A nanobody against an isochorismatase-like protein

The starting design is a nanobody that leans mainly on its CDR2 and CDR3 loops to hold its target, an isochorismatase-like domain-containing protein from Alphaproteobacteria. All structures and outcomes here come from modelling, so they are plausible predictions that no experiment has checked.

Target sequence: MSSRDLFGVTEADPPVLVCADLQCEYLAEGRKHLIADGDVIMARCRQLIALWRDNLWPVIHLKRIAQAAWFNPASNLTNWLDDFKPRPGELAFEHPLPSAYSSARFAEYMSNMRSMRCVLLGFSLDETVLSTVVDGFHRSHRYQVIADAVACRQACVGDVASYKLVVTKVISNFAGVLDSAELIGASGRLAV

Starting nanobody, numbered sequentially rather than by an antibody scheme: QVQLQESGGGLVQAGGSLRLSCAASGRTSSTYIMGWFRQAPGKEREFVAAVLLSFDFTYYADSVKGRFTISRDNAKNTVFLQMNSLKPEDTAVYYCAGSRRFSSLAAEQAYAYWGKGTQVTVSS

Modelled complex:
Amino acid sequence: MSSRDLFGVTEADPPVLVCADLQCEYLAEGRKHLIADGDVIMARCRQLIALWRDNLWPVIHLKRIAQAAWFNPASNLTNWLDDFKPRPGELAFEHPLPSAYSSARFAEYMSNMRSMRCVLLGFSLDETVLSTVVDGFHRSHRYQVIADAVACRQACVGDVASYKLVVTKVISNFAGVLDSAELIGASGRLAV
Amino acid sequence: QVQLQESGGGLVQAGGSLRLSCAASGRTSSTYIMGWFRQAPGKEREFVAAVLLSFDFTYYADSVKGRFTISRDNAKNTVFLQMNSLKPEDTAVYYCAGSRRFSSLAAEQAYAYWGKGTQVTVSS
């Protein structure tokens, strides 16, 4: 393996993984936010989170919490999915609106870390992810969305695969888009 | 390249307070995170608190959140741990640590620089 870091990462500027809303609400049958292809997408998320943890790179968790019919803290559906609970030292930010920037603390974090490379995965591509990357673009915050580690809601126009392609194309105007194979194959390891 | 020296430990009664200091010297500009860890007799070293030095972003272990406060004085290259409402289970050797890169805040393997530790004993 070459001594070069993933994405040109240095000791001072490691990539940051942002995990959008890996919560029970998105797997709840009969609810508006149920995602498509959940098992496959979650498997990829686990692989990427493990990669970040193995390299001691920062992992950040977004949690949707709202006074609404969905993401309501009165329900157990706001809970992290079992495999996706934050570990000690991993930051977590609650956001009431779809954009992660509706969390004042997240906005502060990103404003002070503008030079960092942020990799984004999780749920849903067509709401939290979309809203966050558009908002981030206007704040000069750069995201790389991992196409095979994000999920669209099952209730969508047309078939889910076509819908996901369209939403991903829209997102590419505001963020970079990679699949996990491109990300992993670029380095395989971080030299520190 | 960075030397860390803790001070401010001691014996205190439960419910009391202590303020730990960590003075950093050497090439401190290469340090991105300062943290506090502790090790009780017979236990593994555990994370307590950390601060990202670029903008004073703080993070705390659940066991100390609301009771301990990490802060710093950039002019003096010093990081503080204010420990309030101390409990006997807070008894430990407290270590100051520094990371050469922005990384996981609680993973001790990410910290390159370590002080020698200061004893905190909380009597019941």

In CDR2, F55 and F57 lie along a target helix carrying R105 and Y109, with F57 also reaching target strand residues L91 and F93. Y59 hydrogen-bonds to the backbone of target G89. In CDR3, R100 forms a salt bridge with target E11, F102 rests on target P58 and M113, and S104 pairs backbone to backbone with target L56. CDR1 adds Y32, against target A12. This design is the current lead as we begin.

What does R101V/S103F do in CDR3? R101 lies against target E11 and hydrogen-bonds to the backbone of target N55, while S103 grazes target L56 and P58. The variant scores below the current lead, and the model cannot place it reliably. Valine cannot make arginine's side-chain hydrogen bonds and phenylalanine may crowd the loop, so either could be responsible.

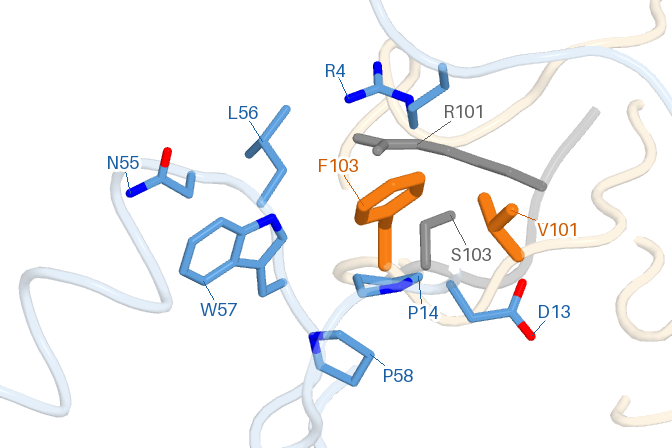
R101V/S103F near target N55, L56 and P58, with old side chains gray, new ones orange and target residues blue. Only one of the repeated predictions is pictured each time, with dashes for its possible hydrogen bonds; only those that persist from model to model count as bonds in the text.

How does T58D/S104V fare? Both original residues bond through their backbones, T58 to target R105 and S104 to target L56. Predicted binding is reduced, with no dependable pose. A new charge or a branched side chain might disturb the backbone geometry these bonds need.

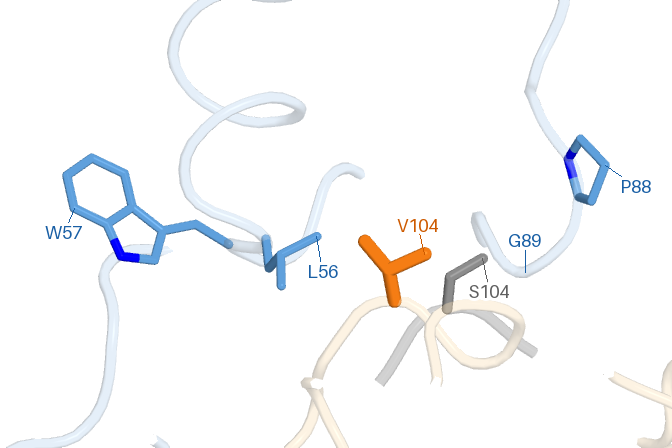
S104V beside target L56, W57, P88 and G89.

What happens with L52S, at a CDR2 leucine that only brushes target Y109? It scores below the current lead, and its position on the target becomes uncertain. So light a contact hardly explains this, though leucine may help support the loop.

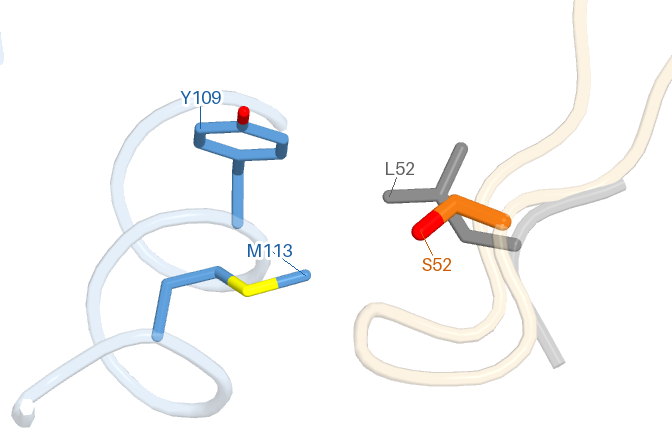
L52S near target Y109 and M113, with the variant overlaid on the earlier design's pose.

And L52M/F57M? Besides L52 at the edge of target Y109, this replaces the ring lying against target L91, F93, R105 and Y109. Predicted binding falls, and no convincing pose emerges. Methionine is hydrophobic but flexible, and may be a poor substitute for a flat ring or a branched leucine.

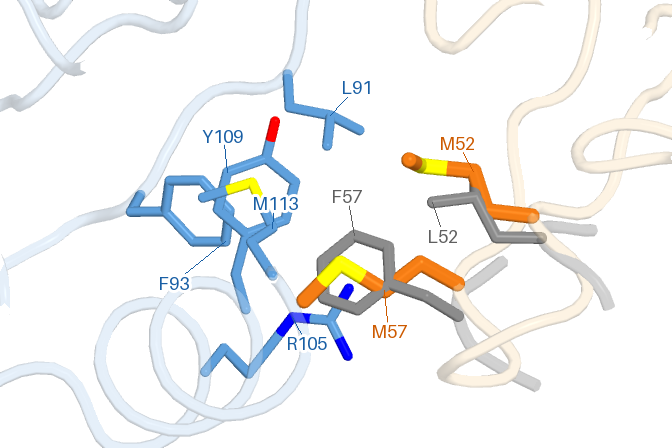
L52M/F57M among target L91, F93, R105 and Y109.

What about L52M/A110L, where L52 skims target Y109 and A110, in CDR3, skims target L56? This too scores below the current lead, without a settled pose. Every variant that replaces L52 has lost ground, suggesting that its shape matters, although the added bulk at 110 could contribute here.

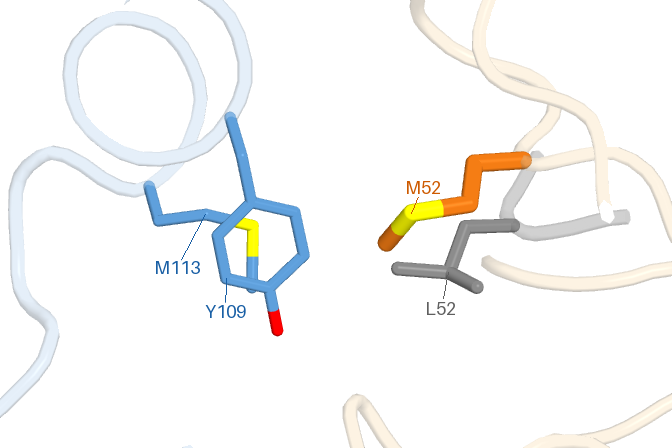
L52M next to target Y109 and M113.

What follows from F102D/S103G? F102 covers target P58 and M113, and S103 sits lightly against target L56 and P58. Predicted binding is greatly improved, and this variant becomes the current lead. D102 keeps the P58 contact and gains a hydrogen bond to target Y109, while G103 lies just within reach of target L56, W57, P58 and G89.

The neighbors adjust too. Y32 moves from target A12 to R114, the backbone of R100 bonds to target R114, and R101 gives up its bond to target N55 while gaining contact with target P14. Aspartate plausibly suits the tyrosine hydroxyl, and glycine may let the loop settle closer, but their contributions cannot be separated.

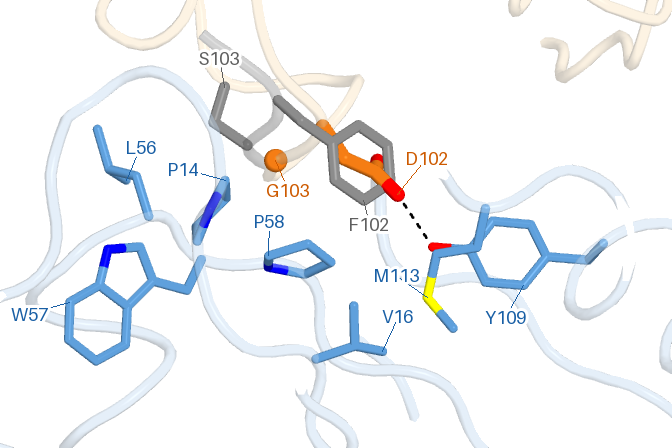
F102D/S103G near target L56, W57, P58 and Y109.

How does F55S/A107F compare? F55 now lies along target helix residues E108, Y109 and N112, and A107 just reaches target L56. The variant scores far below the current lead, and the nanobody shifts. S55 retains only target N112, while F107 meets target L56 and G89. CDR3 gains polar contacts, including the salt bridge from R100 to target E11, but L52, F57 and Y59 lose their respective contacts with target Y109, L91 and the G89 backbone. The CDR3 gains apparently cannot make up for a loosened CDR2.

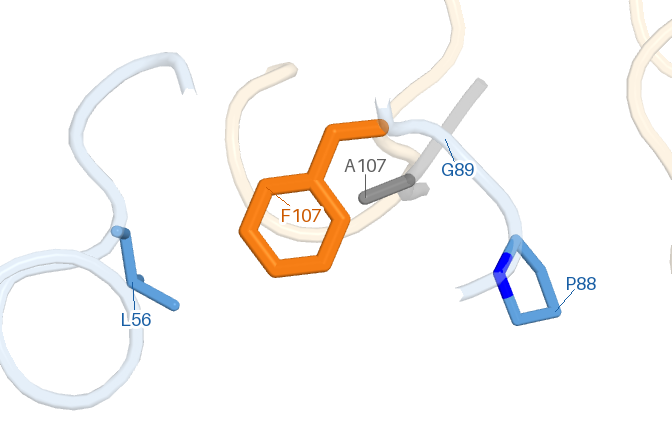
A107F near target L56, P88 and G89, with the old binder overlaid on the new pose.

What is the effect of L105S, at a leucine that rests on target G89 and pairs with its backbone? Predicted binding drops sharply, leaving no trustworthy pose. Serine could in principle make the same backbone bond, so the hydrophobic side chain probably helps hold this stretch in place.

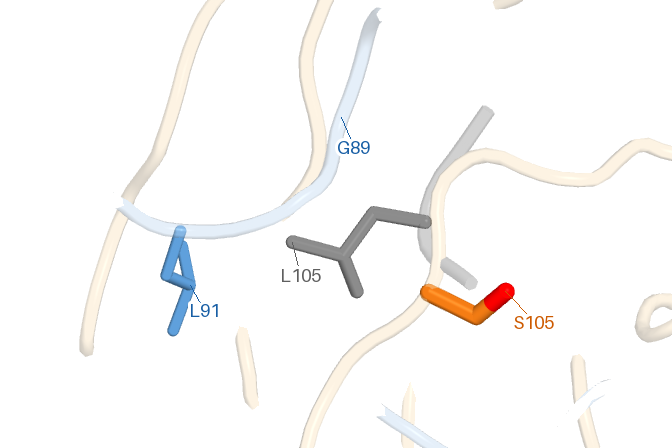
L105S beside target G89 and L91.

Where does G103Y lead, given the glycine's faint contacts with target L56, W57, P58 and G89? It scores far below the current lead, and the model finds no clear way to dock it. A residue that makes little contact need not have room to grow: the ring may not fit, or the loop may need glycine's flexibility.

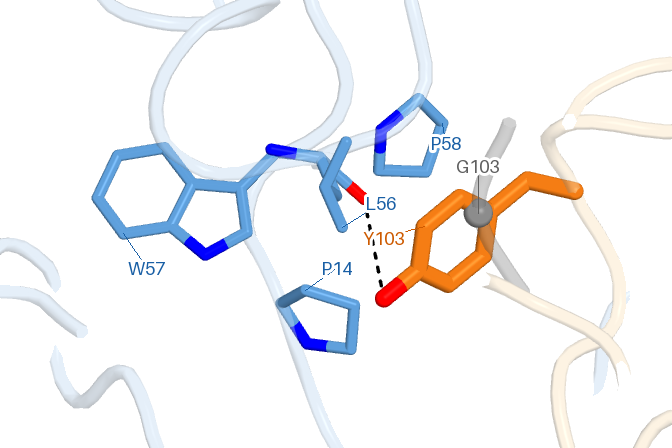
G103Y among target P14, L56, W57 and P58.

How does Y32W play out, where the tyrosine lies against target R114? Predicted binding is much reduced, and the placement is unreliable. Both rings can stack on arginine, so the larger size of tryptophan or the missing hydroxyl is the likelier cause.

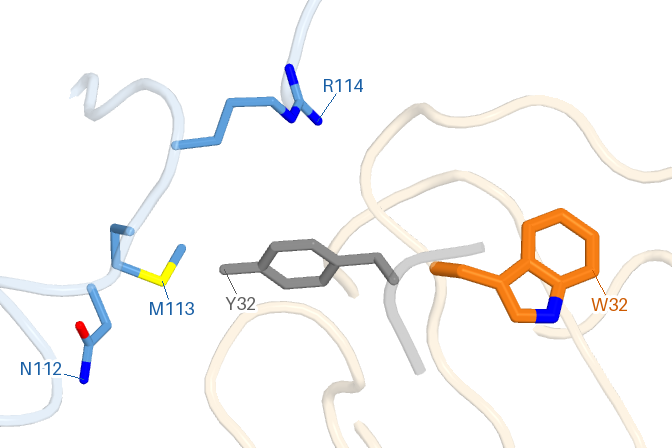
Y32W near target N112, M113 and R114.

What comes of F57Y/S104N? F57 sits against target L91, F93 and R105, and S104 both touches target L56 and pairs with its backbone. This variant scores above the current lead and takes its place. Y57 keeps the ring's contacts. N104 keeps the L56 pairing, adds a hydrogen bond to the backbone of target P88 and touches target G89. S54 gains contact with target N112 and A107 with target L56, although T58 loses its bond to target R105 and Y59 leaves target L91. Asparagine's longer polar reach is an appealing explanation, but the tyrosine may share the credit.

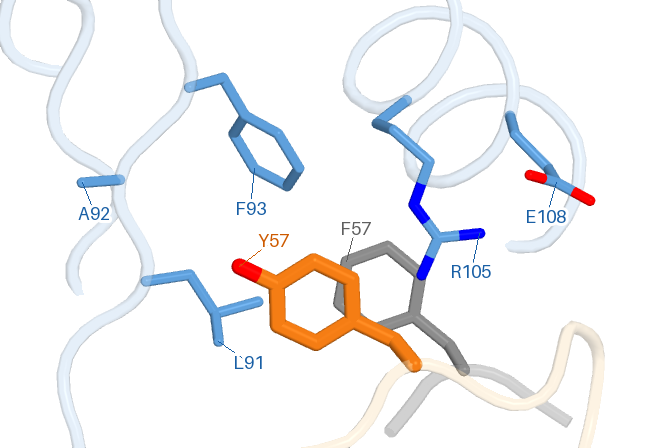
F57Y against target L91, F93 and R105.

What does Y32G/L105A change? Y32 rests on target R114, while L105 covers target G89 and L91 and pairs with the G89 backbone. Predicted binding is far weaker. G32 has no lasting target contact, and A105 only grazes G89. D102 loses target P58 and Y109, and Y59 loses its bond to target G89. New contacts, from T31 to target R114, Y57 to the target A92 backbone and Y59 to target L91, do not compensate. Removing both large side chains probably leaves the loops poorly supported.

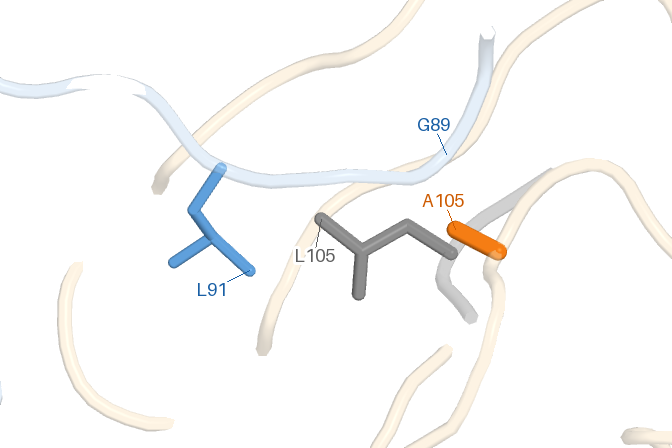
L105A beside target G89 and L91.

What about G103L, at the glycine bordering target L56, W57, P58 and G89? It scores below the current lead. Leucine does nestle against target L56 and W57, but R101 loses target P14, D102 loses its bond to target Y109, and L105 loses its backbone pairing with target G89. The side chain seems to gain local contact by displacing the rest of CDR3.

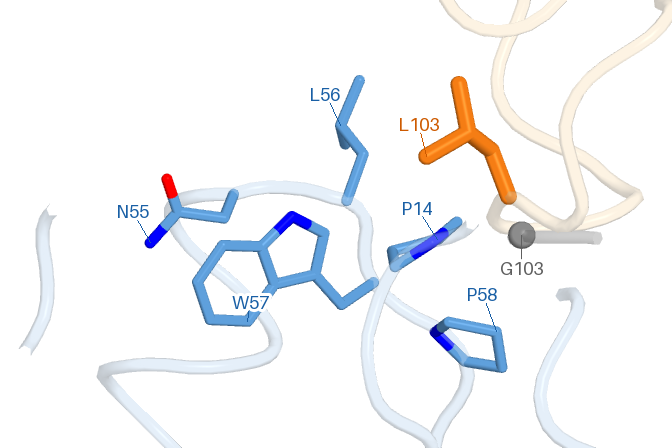
G103L near target L56, W57 and P58.

How does A110T fare, at an alanine on the fringe of target L56? Predicted binding is improved, making this the current lead. Threonine itself still only brushes L56. The gains lie elsewhere: Q109 meets target L56, Y59 returns to target L91, and the backbone of S30 bonds to target R114. The effect is probably indirect, perhaps through the shape of CDR3.

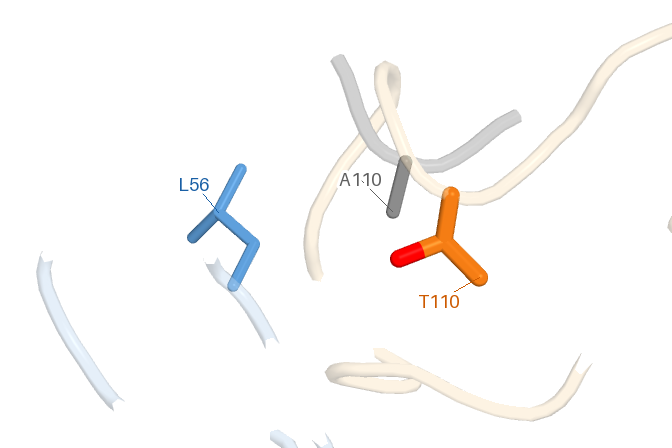
A110T near target L56.

What happens with Y32K/A107S, where Y32 lies on target R114 and A107 on target L56? The variant scores below the current lead. S107 still touches L56, but K32 puts a positive charge close to the positive R114. S30 loses its bond to that arginine, Y59 leaves target L91, and N104 no longer nestles against target L56. Repulsion is a likely cause, though the serine is not tested alone.

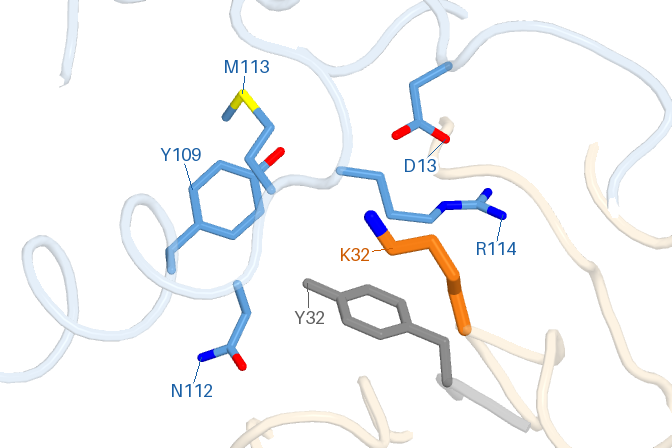
Y32K near target D13, M113 and R114.

What does Y57F/G103D do? Y57 lies against target L91, F93 and R105, and G103 skirts target L56, W57, P58 and G89. Predicted binding falls steeply, and no pose can be trusted. Earlier leads docked with phenylalanine at 57, so suspicion falls mainly on the aspartate, which adds bulk and charge in a tight, largely nonpolar spot.

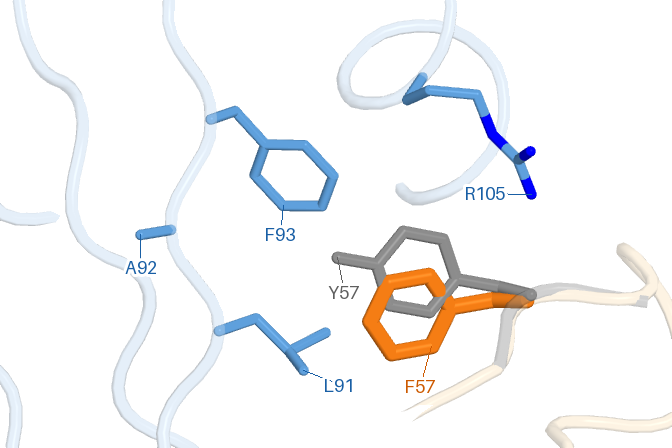
Y57F near target L91, F93 and R105, with the variant overlaid on the earlier design's pose.

And Y57F/N104V? Y57 has those same contacts, while N104 touches target L56 and G89 and hydrogen-bonds to the backbones of target L56 and P88. The variant scores far below the current lead. F57 keeps the ring's contacts. V104 still touches L56 and G89 but loses the hydrogen bonds, and neighboring L105 comes away from target G89 and L91. This points to valine, which lacks a polar side chain and may distort the backbone, although the lost hydroxyl at 57 could also matter.

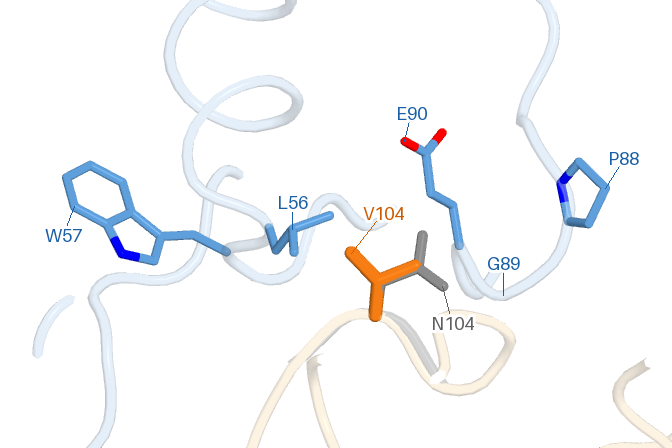
N104V among target L56, P88 and G89.

How does G103Y/Q109L turn out, replacing the glycine near target L56, W57, P58 and G89 and the glutamine resting on target L56? Predicted binding is greatly reduced, with no credible pose. G103Y alone had the same effect in an earlier lead, so little can be concluded about Q109L.

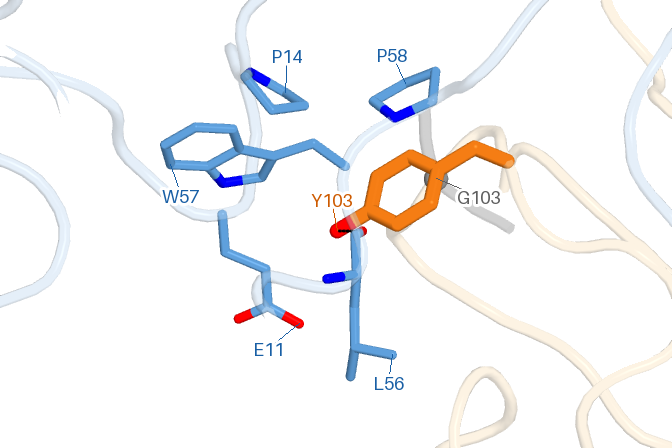
G103Y near target P14, L56, W57 and P58.

The best design overall carries F57Y/F102D/S103G/S104N/A110T. It scores far above the starting design, and its interface is modelled with confidence.

Final sequence: QVQLQESGGGLVQAGGSLRLSCAASGRTSSTYIMGWFRQAPGKEREFVAAVLLSFDYTYYADSVKGRFTISRDNAKNTVFLQMNSLKPEDTAVYYCAGSRRDGNLAAEQTYAYWGKGTQVTVSS

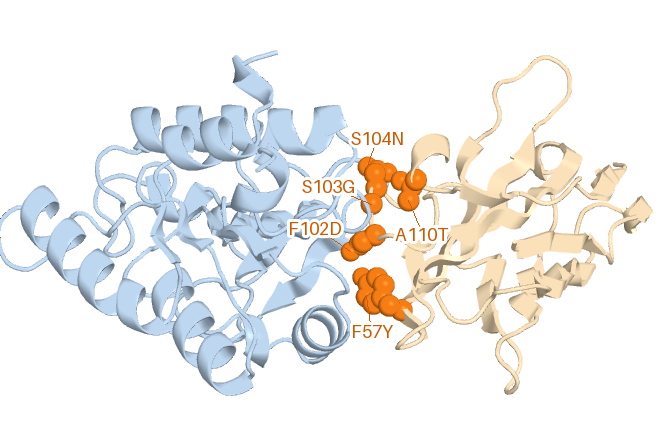
The whole final complex, with the target pale blue, the binder pale orange and side chains that differ from the start shown as orange spheres.

For this target, the predictions favor a CDR3 that fits closely and bonds to the exposed backbone of the target's loops. That means aspartate at 102 to meet target Y109, glycine at 103, asparagine at 104 to bond with target L56 and P88, and leucine at 105 against target G89 and L91. Small residues at 106 and 107 rest on target P88 and L56, and threonine at 110 appears to help indirectly.

In CDR2, they favor keeping L52 beside target Y109 and aromatic rings at 55, 57 and 59, spanning the target helix, the L91 and F93 strand, and G89. In CDR1, tyrosine at 32 suits target R114. They argue against large or charged side chains at 103, valine at 104, small residues at 55 or 105, and tryptophan or a positive charge at 32, though several of these were seen only alongside another mutation. Above all, they disfavor extra contact won at the expense of the hydrogen bonds that seat the loops.